Designing a nanobody against an XRE family transcriptional regulator

The target is an XRE family transcriptional regulator from Burkholderiaceae.

Target sequence: MPIHYKHPPAKNLADLKAELGLTGKQMADLCWLAGDQHWRKYTNPRDPRPMSAQMLFTMMAQLELDKETLERIFERMRRAGAEFSPVPDGEQQP

Starting nanobody, numbered sequentially along the chain: QVQLVESGGGLVQAGGSLRLSCAASGIKDVIKFMAWYRQDPGKQRALVARISILGVTIYDDSVKGRFTISRDNAKNTVHLQMNSLKPEDTAVYYCNAITLITGENYWGQGTQVTVSS

A model of the two together, with the target as the first chain:
Amino acid sequence: MPIHYKHPPAKNLADLKAELGLTGKQMADLCWLAGDQHWRKYTNPRDPRPMSAQMLFTMMAQLELDKETLERIFERMRRAGAEFSPVPDGEQQP
Amino acid sequence: QVQLVESGGGLVQAGGSLRLSCAASGIKDVIKFMAWYRQDPGKQRALVARISILGVTIYDDSVKGRFTISRDNAKNTVHLQMNSLKPEDTAVYYCNAITLITGENYWGQGTQVTVSS
């Protein structure tokens, strides 16, 4: 099904972070970004980077889907040939 | 040191209302889901209602339109407003929390709800 998409305003993304009570690092992790410095590019009040539909979907899916459903999706990604694994507890990706 | 403390259970006549509350403490992760489960004697716990950190709710069909789940993310509390109670709603109700980063599953000790005719 084709989708028309317009990215959220930077203010709305900043407000979402505040409402969730998450750090910039945690928001970056939900978007599979390398760190807080990358998250800040999407909430920059003067020159924000537009968030792709794929990135927003990744964030929302991790917040809404149970662990079992997420794990089934990850397994299907691996079956498609991707090398994919969650970062172990306490470790960070660059 | 993790504690989920339920309150608000008790005895009520059919058609009445109760408000269950649960406060989570000692959890150092963000709580992704908060939920209420019920357990009948000799049965496994069954989901009654769940609410995500984004406020999205799921209800068992038997309680839809009568029960409302809500949460306060800042206080790590969850509530279940139980209206139009029926004798079949009688059960032990358990609070449940699932953490975002670690995926840990925490349970309260349960609170009895008894609905008499």

All structures and outcomes here are computed rather than measured, with each design judged by its predicted interface.

The first mutant, L54I+L100I, comes out behind the starting design in the prediction. In the starting binder, L54 in CDR2 rests against the target's L20, M60 and L63, and L100 in CDR3 also meets L63. Isoleucine is just as hydrophobic but branches closer to the backbone, so shape may matter at one or both sites. The mutant cannot be placed on the target with confidence, leaving its contacts unknown, and the starting design remains the current lead.

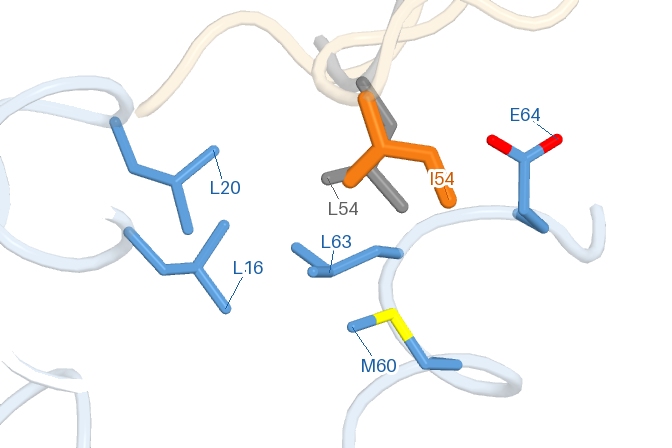
L54I beside target L16, L20, M60, L63 and E64, with the old side chain gray, the new one orange and target residues blue. In every panel, a dashed line is a polar contact in that particular model; the description keeps to bonds found in a majority of the models.

L54W, on its own, is a large predicted loss. It puts a broad, rigid ring system where the binder's leucine lies against target L20, M60 and L63. No reliable complex emerges, but a reasonable inference is that this nonpolar patch suits the shape of leucine, and that extra hydrophobic surface is no substitute for fit.

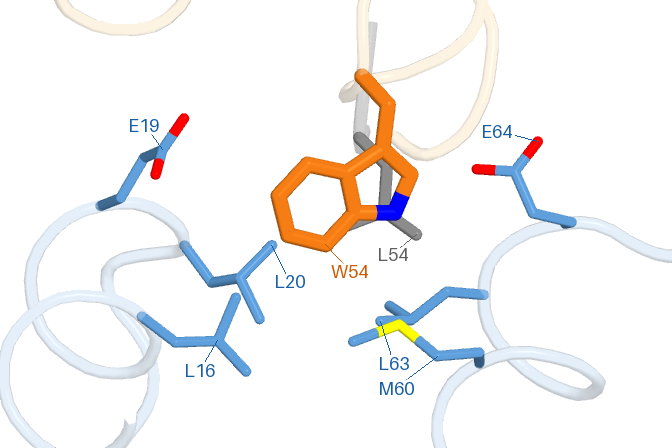
L54W with target residues including L20, M60 and L63.

I53Y+L54N is predicted to bind worse than the current lead. These CDR2 neighbours originally share the target's L20 and L63. Tyrosine adds bulk and a hydroxyl, while asparagine brings an amide that is costly to bury among leucines. Either could be responsible, and the model is too uncertain to show where they settle.

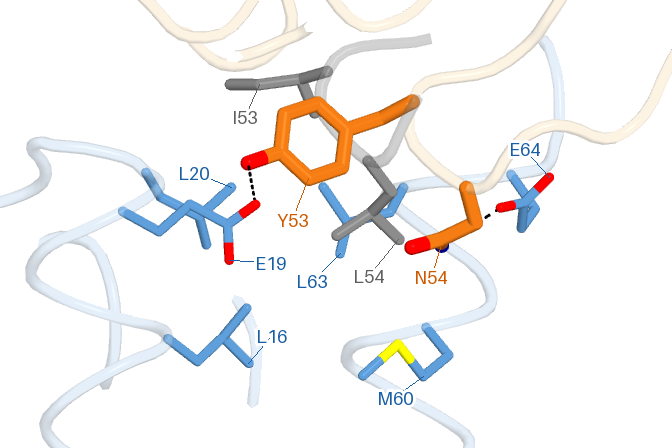
I53Y+L54N with target residues including L20, M60 and L63.

F33L+S52A comes out far behind in the prediction. The binder's F33, in CDR1, lies along target E64, L65 and D66, and its S52, in CDR2, forms a hydrogen bond with E64. The mutant, which has no dependable placement, gives up both the aromatic ring and the hydroxyl, so their costs cannot be separated.

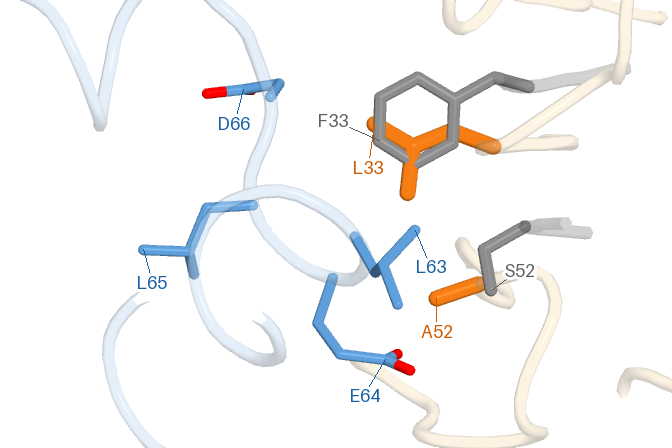
F33L+S52A near target L63, E64, L65 and D66.

F33L+I53P is predicted to be strongly deleterious. The ring facing target E64 through D66 is again removed, this time along with the isoleucine that touches target L20 and L63. Proline restricts the backbone and might reshape CDR2, although there is no trustworthy complex in which to check that idea.

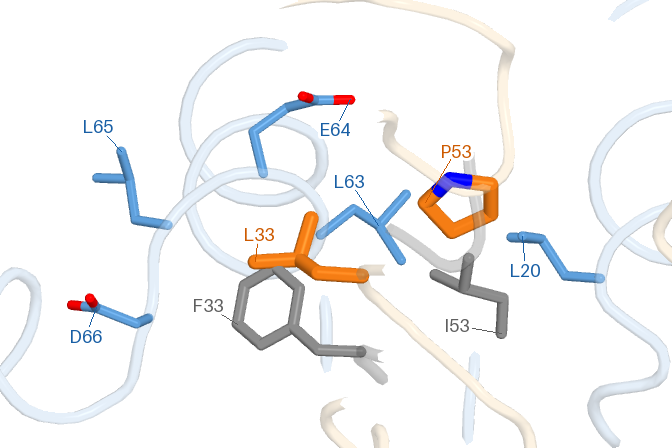
F33L+I53P near target L20 and L63 through D66.

V30F+L54Y is expected to be a much weaker binder. In the current lead, CDR1 residue V30 touches target L22, while L54 occupies the patch around target L63. The mutant's position on the target is unresolved. A poor fit for an aromatic ring at 54 would agree with L54W, but the larger residue at 30 may also contribute.

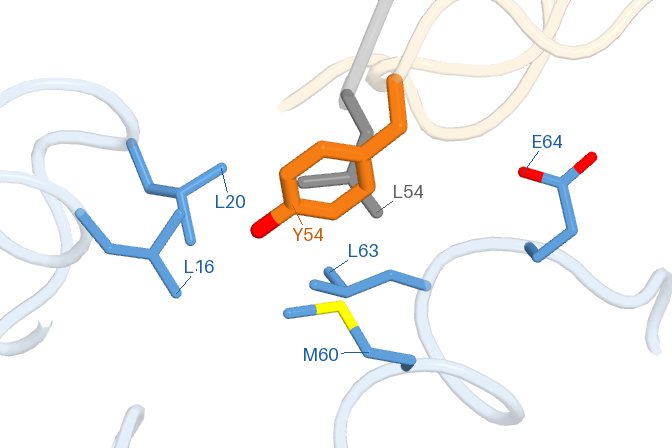
The L54Y change beside target L16, L20, M60, L63 and E64.

With I53F+L100M, the design is predicted to bind far worse. Both original binder residues touch target L63, and I53 also reaches L20. Phenylalanine and methionine keep these sites nonpolar but alter their outlines, again suggesting that hydrophobicity alone is insufficient. The prediction offers no credible new contacts to examine.

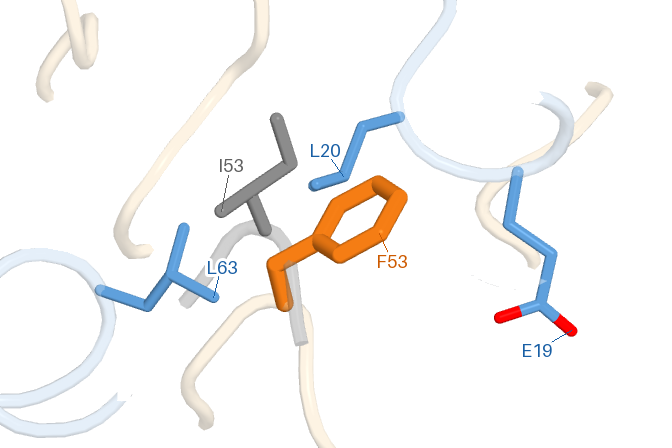
The I53F change beside target E19, L20 and L63.

The single change K32Y brings a large predicted loss. This CDR1 lysine donates hydrogen bonds to the backbone of target Q62 and L65 and leans against L63. A flexible chain ending in an ammonium group is well suited to reaching backbone carbonyls. Tyrosine probably cannot reproduce that arrangement, though the mutant yields no convincing complex to confirm it.

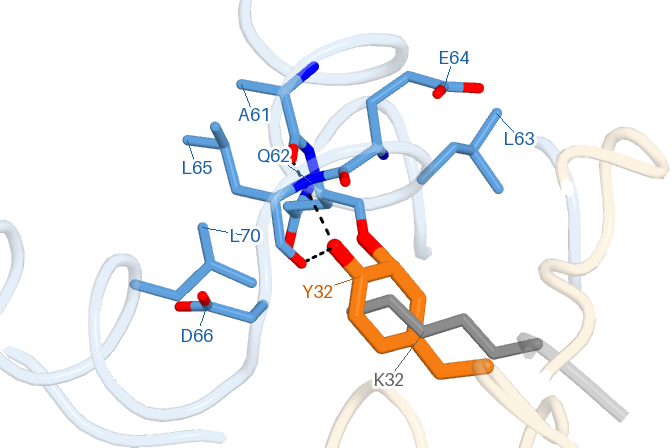
K32Y with target residues including Q62, L63 and L65.

I101F comes out ahead in the prediction. The binder's I101, in CDR3, has no consistent contact with the target, whereas phenylalanine reaches target Q26 and L30. The neighbouring binder residue L100 also gains contact with L30. The ring appears to extend the interface onto a helical surface that isoleucine leaves unused. This mutant becomes the current lead, and I101F is carried forward.

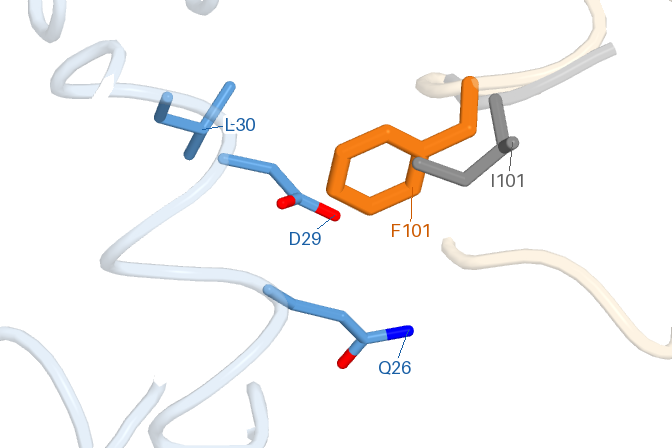
I101F beside target Q26, D29 and L30.

K28T is predicted to be neutral against the new lead. Neither lysine nor threonine at this CDR1 position engages the target steadily, which may be why removing the charge matters little. Elsewhere, a contact that binder L100 makes with target L22 in the current lead disappears without evident cost. The change is not kept.

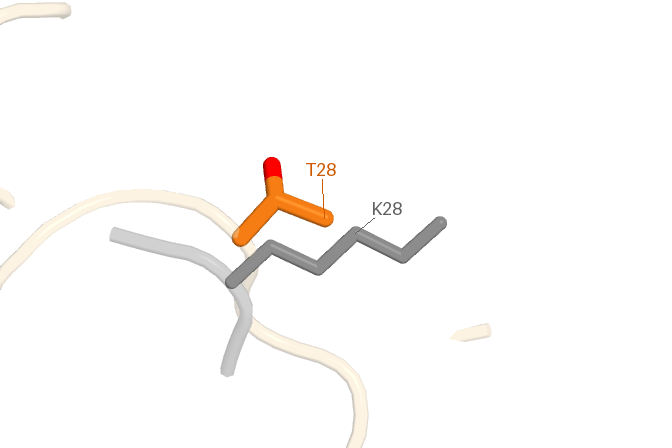
K28T, with no target residue close enough to be drawn.

S52R is a predicted loss. The serine's hydrogen bond to target E64 gives way to an arginine that lies against E64 and bonds to its backbone. Nearby, binder L54 gains contact with target L20 but leaves L63 and E64, and binder V56 also loses E64. In this lead, accommodating the long side chain seems to cost more in CDR2 packing than it returns.

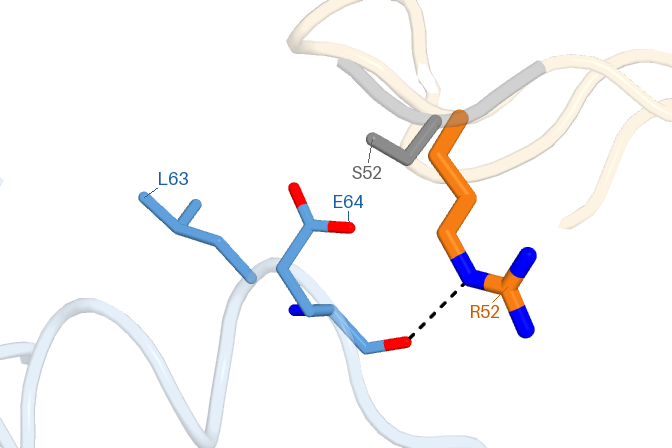
S52R beside target L63 and E64.

D29E+S52R is also predicted to bind worse than the current lead. CDR1 position 29 makes no lasting target contact with either acidic residue. R52 now forms a salt bridge with target E64 as well as the backbone bond, yet binder L54 again trades L63 and E64 for L20, and binder F33 loses target L65. An attractive charge pair does not guarantee a better interface overall.

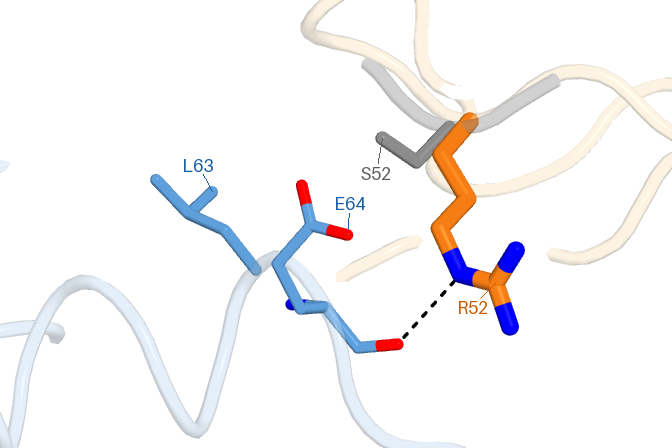
The S52R change of D29E+S52R, beside target L63 and E64.

V56I comes out about level in the prediction. Valine and isoleucine at this CDR2 site both rest against target E64, so the added carbon changes little chemically. Binder R50 gains a salt bridge to E64, while binder L54 loses E64 and L100 loses target L22. These shifts may offset one another, and the current lead stands.

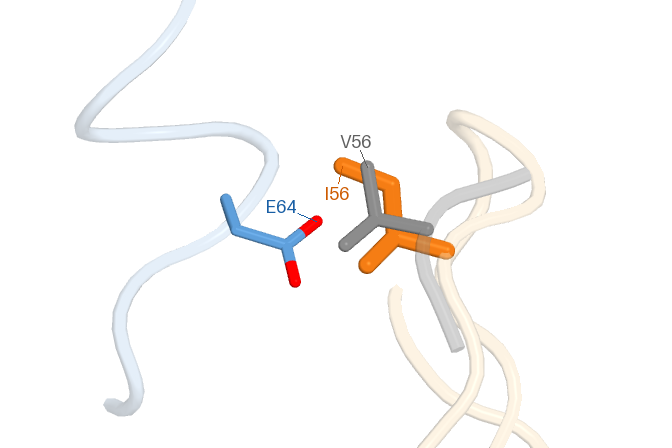
V56I beside target E64.

F33K+R50Y is expected to be a weaker binder. Where phenylalanine covers target E64, L65 and D66, lysine only grazes the two acidic residues. CDR2 position 50 stays at the fringe of E64 as either arginine or tyrosine. Binder V56 and L100 also lose their respective contacts with target E64 and L22, so thinner packing is a plausible explanation.

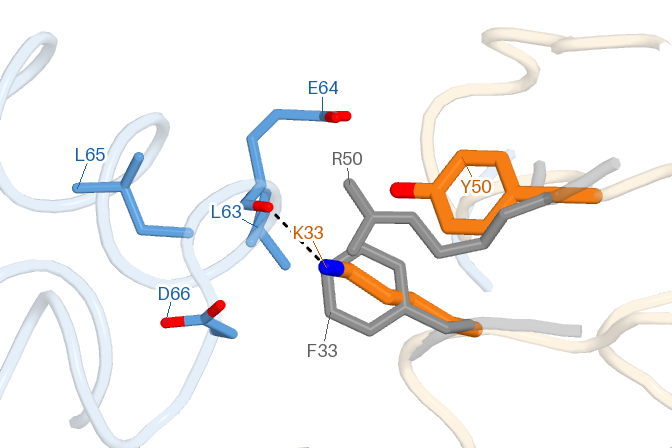
F33K+R50Y near target L63, E64, L65 and D66.

V30P+S52F falls far behind in the prediction. Proline replaces the CDR1 valine that touches target L22, and phenylalanine replaces the serine bonded to target E64. The first could distort its loop, and the second has no side-chain donor to offer the glutamate. With no reliable binding arrangement to inspect, neither can be singled out.

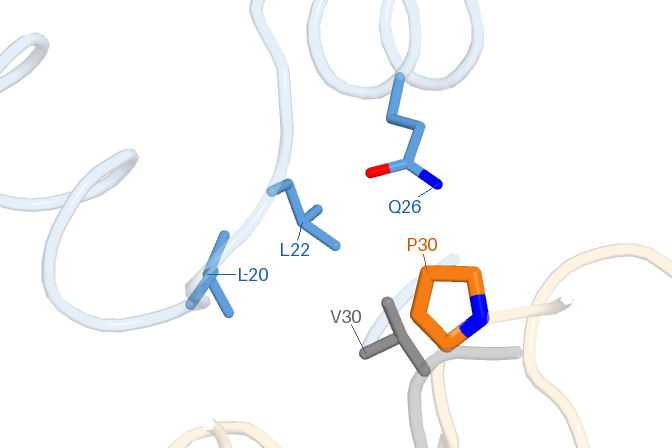
The V30P change beside target L20, L22 and Q26.

F33K alone is predicted to be deleterious. Here the lysine touches target E64 and bonds to its backbone, but the ring's contacts with L65 and D66 are gone. Although a positive charge looks appealing near two acidic residues, this stretch of the target seems to prefer the broad face of phenylalanine.

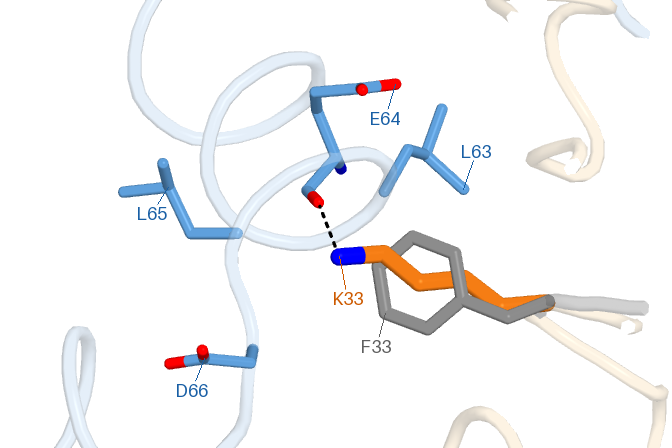
F33K beside target L63, E64, L65 and D66.

V56S+G103H gives a large predicted gain. At binder position 56, a nonpolar contact with target E64 becomes a hydrogen bond, a natural match between a hydroxyl and a glutamate. In CDR3, histidine reaches target K67 from a position where glycine has no steady contact. Binder L100 loses target L22, evidently at a tolerable price. Either new interaction could drive the gain, since neither change is tested alone. Both are carried forward with I101F as the current lead.

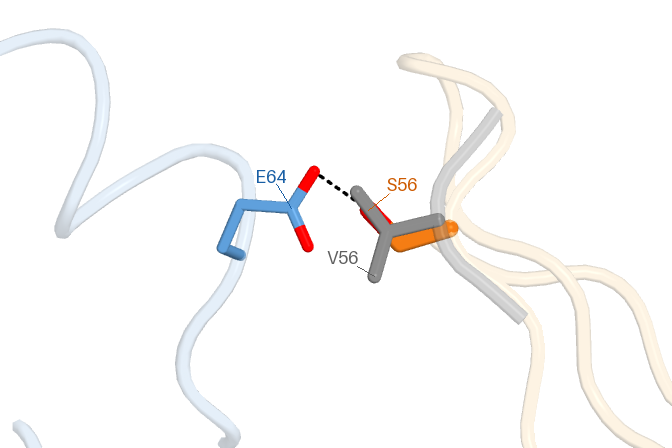
The V56S change beside target E64.

F33L+L54I is predicted to bind far worse than this lead. Leucine at binder position 33 keeps target D66 but loses E64 and L65. At 54, where leucine now touches target L20, L63 and E64, isoleucine retains only E64. Both changes look conservative, yet each strips away packing, which probably explains the result and agrees with the earlier mutants containing them.

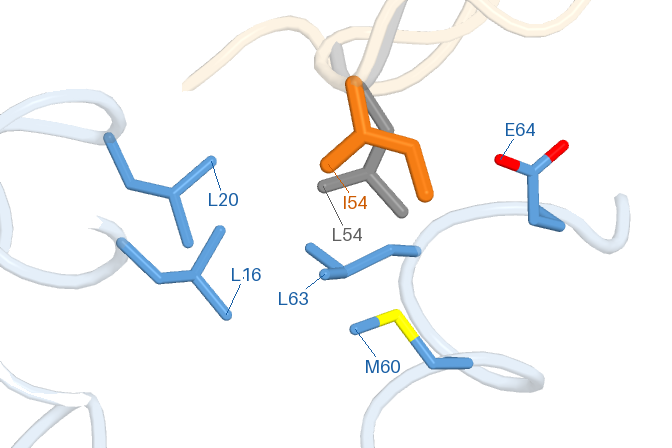
The L54I change of F33L+L54I, beside target L16, L20, M60, L63 and E64.

D29E+S52R, made now on the lead carrying S56 and H103, is predicted to be neutral. Position 29 still has no steady partner, and R52 again replaces the serine's bond with packing, a backbone bond and a salt bridge to target E64. Binder I53 loses target L63 and L54 loses E64, but L54 gains target L16 and E19, and L100 regains L22. That compensation may explain why the same pair is tolerated here after costing the earlier lead. It is not kept.

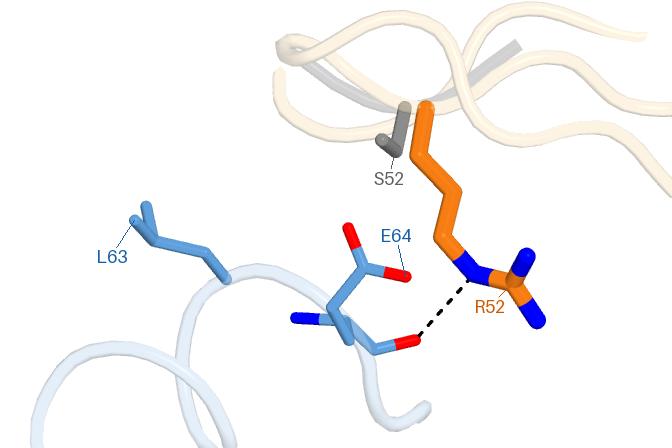
S52R in the design carrying S56 and H103, beside target L63 and E64.

The best design overall is V56S+I101F+G103H. It comes out far ahead of the starting nanobody in the prediction, and its interface is modelled with moderate confidence.

Final sequence: QVQLVESGGGLVQAGGSLRLSCAASGIKDVIKFMAWYRQDPGKQRALVARISILGSTIYDDSVKGRFTISRDNAKNTVHLQMNSLKPEDTAVYYCNAITLFTHENYWGQGTQVTVSS

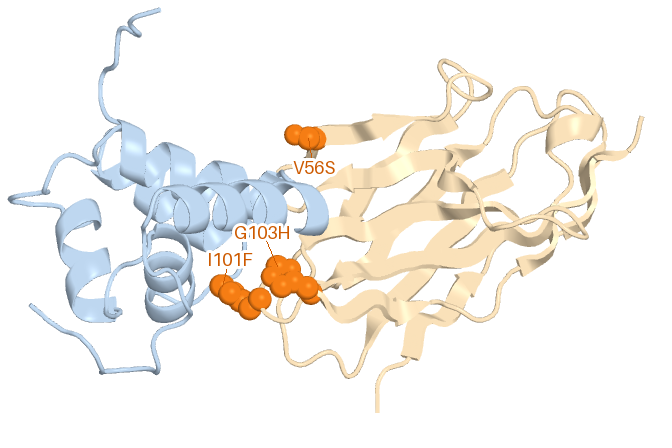
The whole final complex, with the target pale blue, the binder pale orange and side chains that differ from the start as orange spheres.

The predictions favor a binder that grips the target's Q62 to D66 stretch and the leucines nearby. In CDR1, that means lysine at 32 to bond with the target backbone and phenylalanine at 33 to cover E64 through D66. In CDR2, they favor aliphatic side chains against target L20 and L63, with isoleucine at 53 and especially leucine at 54, and small hydroxyl donors at 52 and 56 for target E64. In CDR3, they favor leucine at 100 against target L30 and L63, an aromatic ring at 101 for Q26 and L30, and histidine at 103 beside K67. Support for binder S56 and H103 is joint, and the case for keeping I53, L100 and V30, which touches target L22, rests only on paired changes.

The predictions argue against putting aromatic rings at the already packed binder positions 53 and 54, replacing K32 or F33, or assuming that leucine and isoleucine are interchangeable. Arginine at 52 is at best neutral, even with a salt bridge, and the changes tried at 28 and 29 show no benefit. What they favor is keeping the central packing intact, giving target E64 compact polar partners, and adding contacts from CDR3 positions that otherwise sit idle.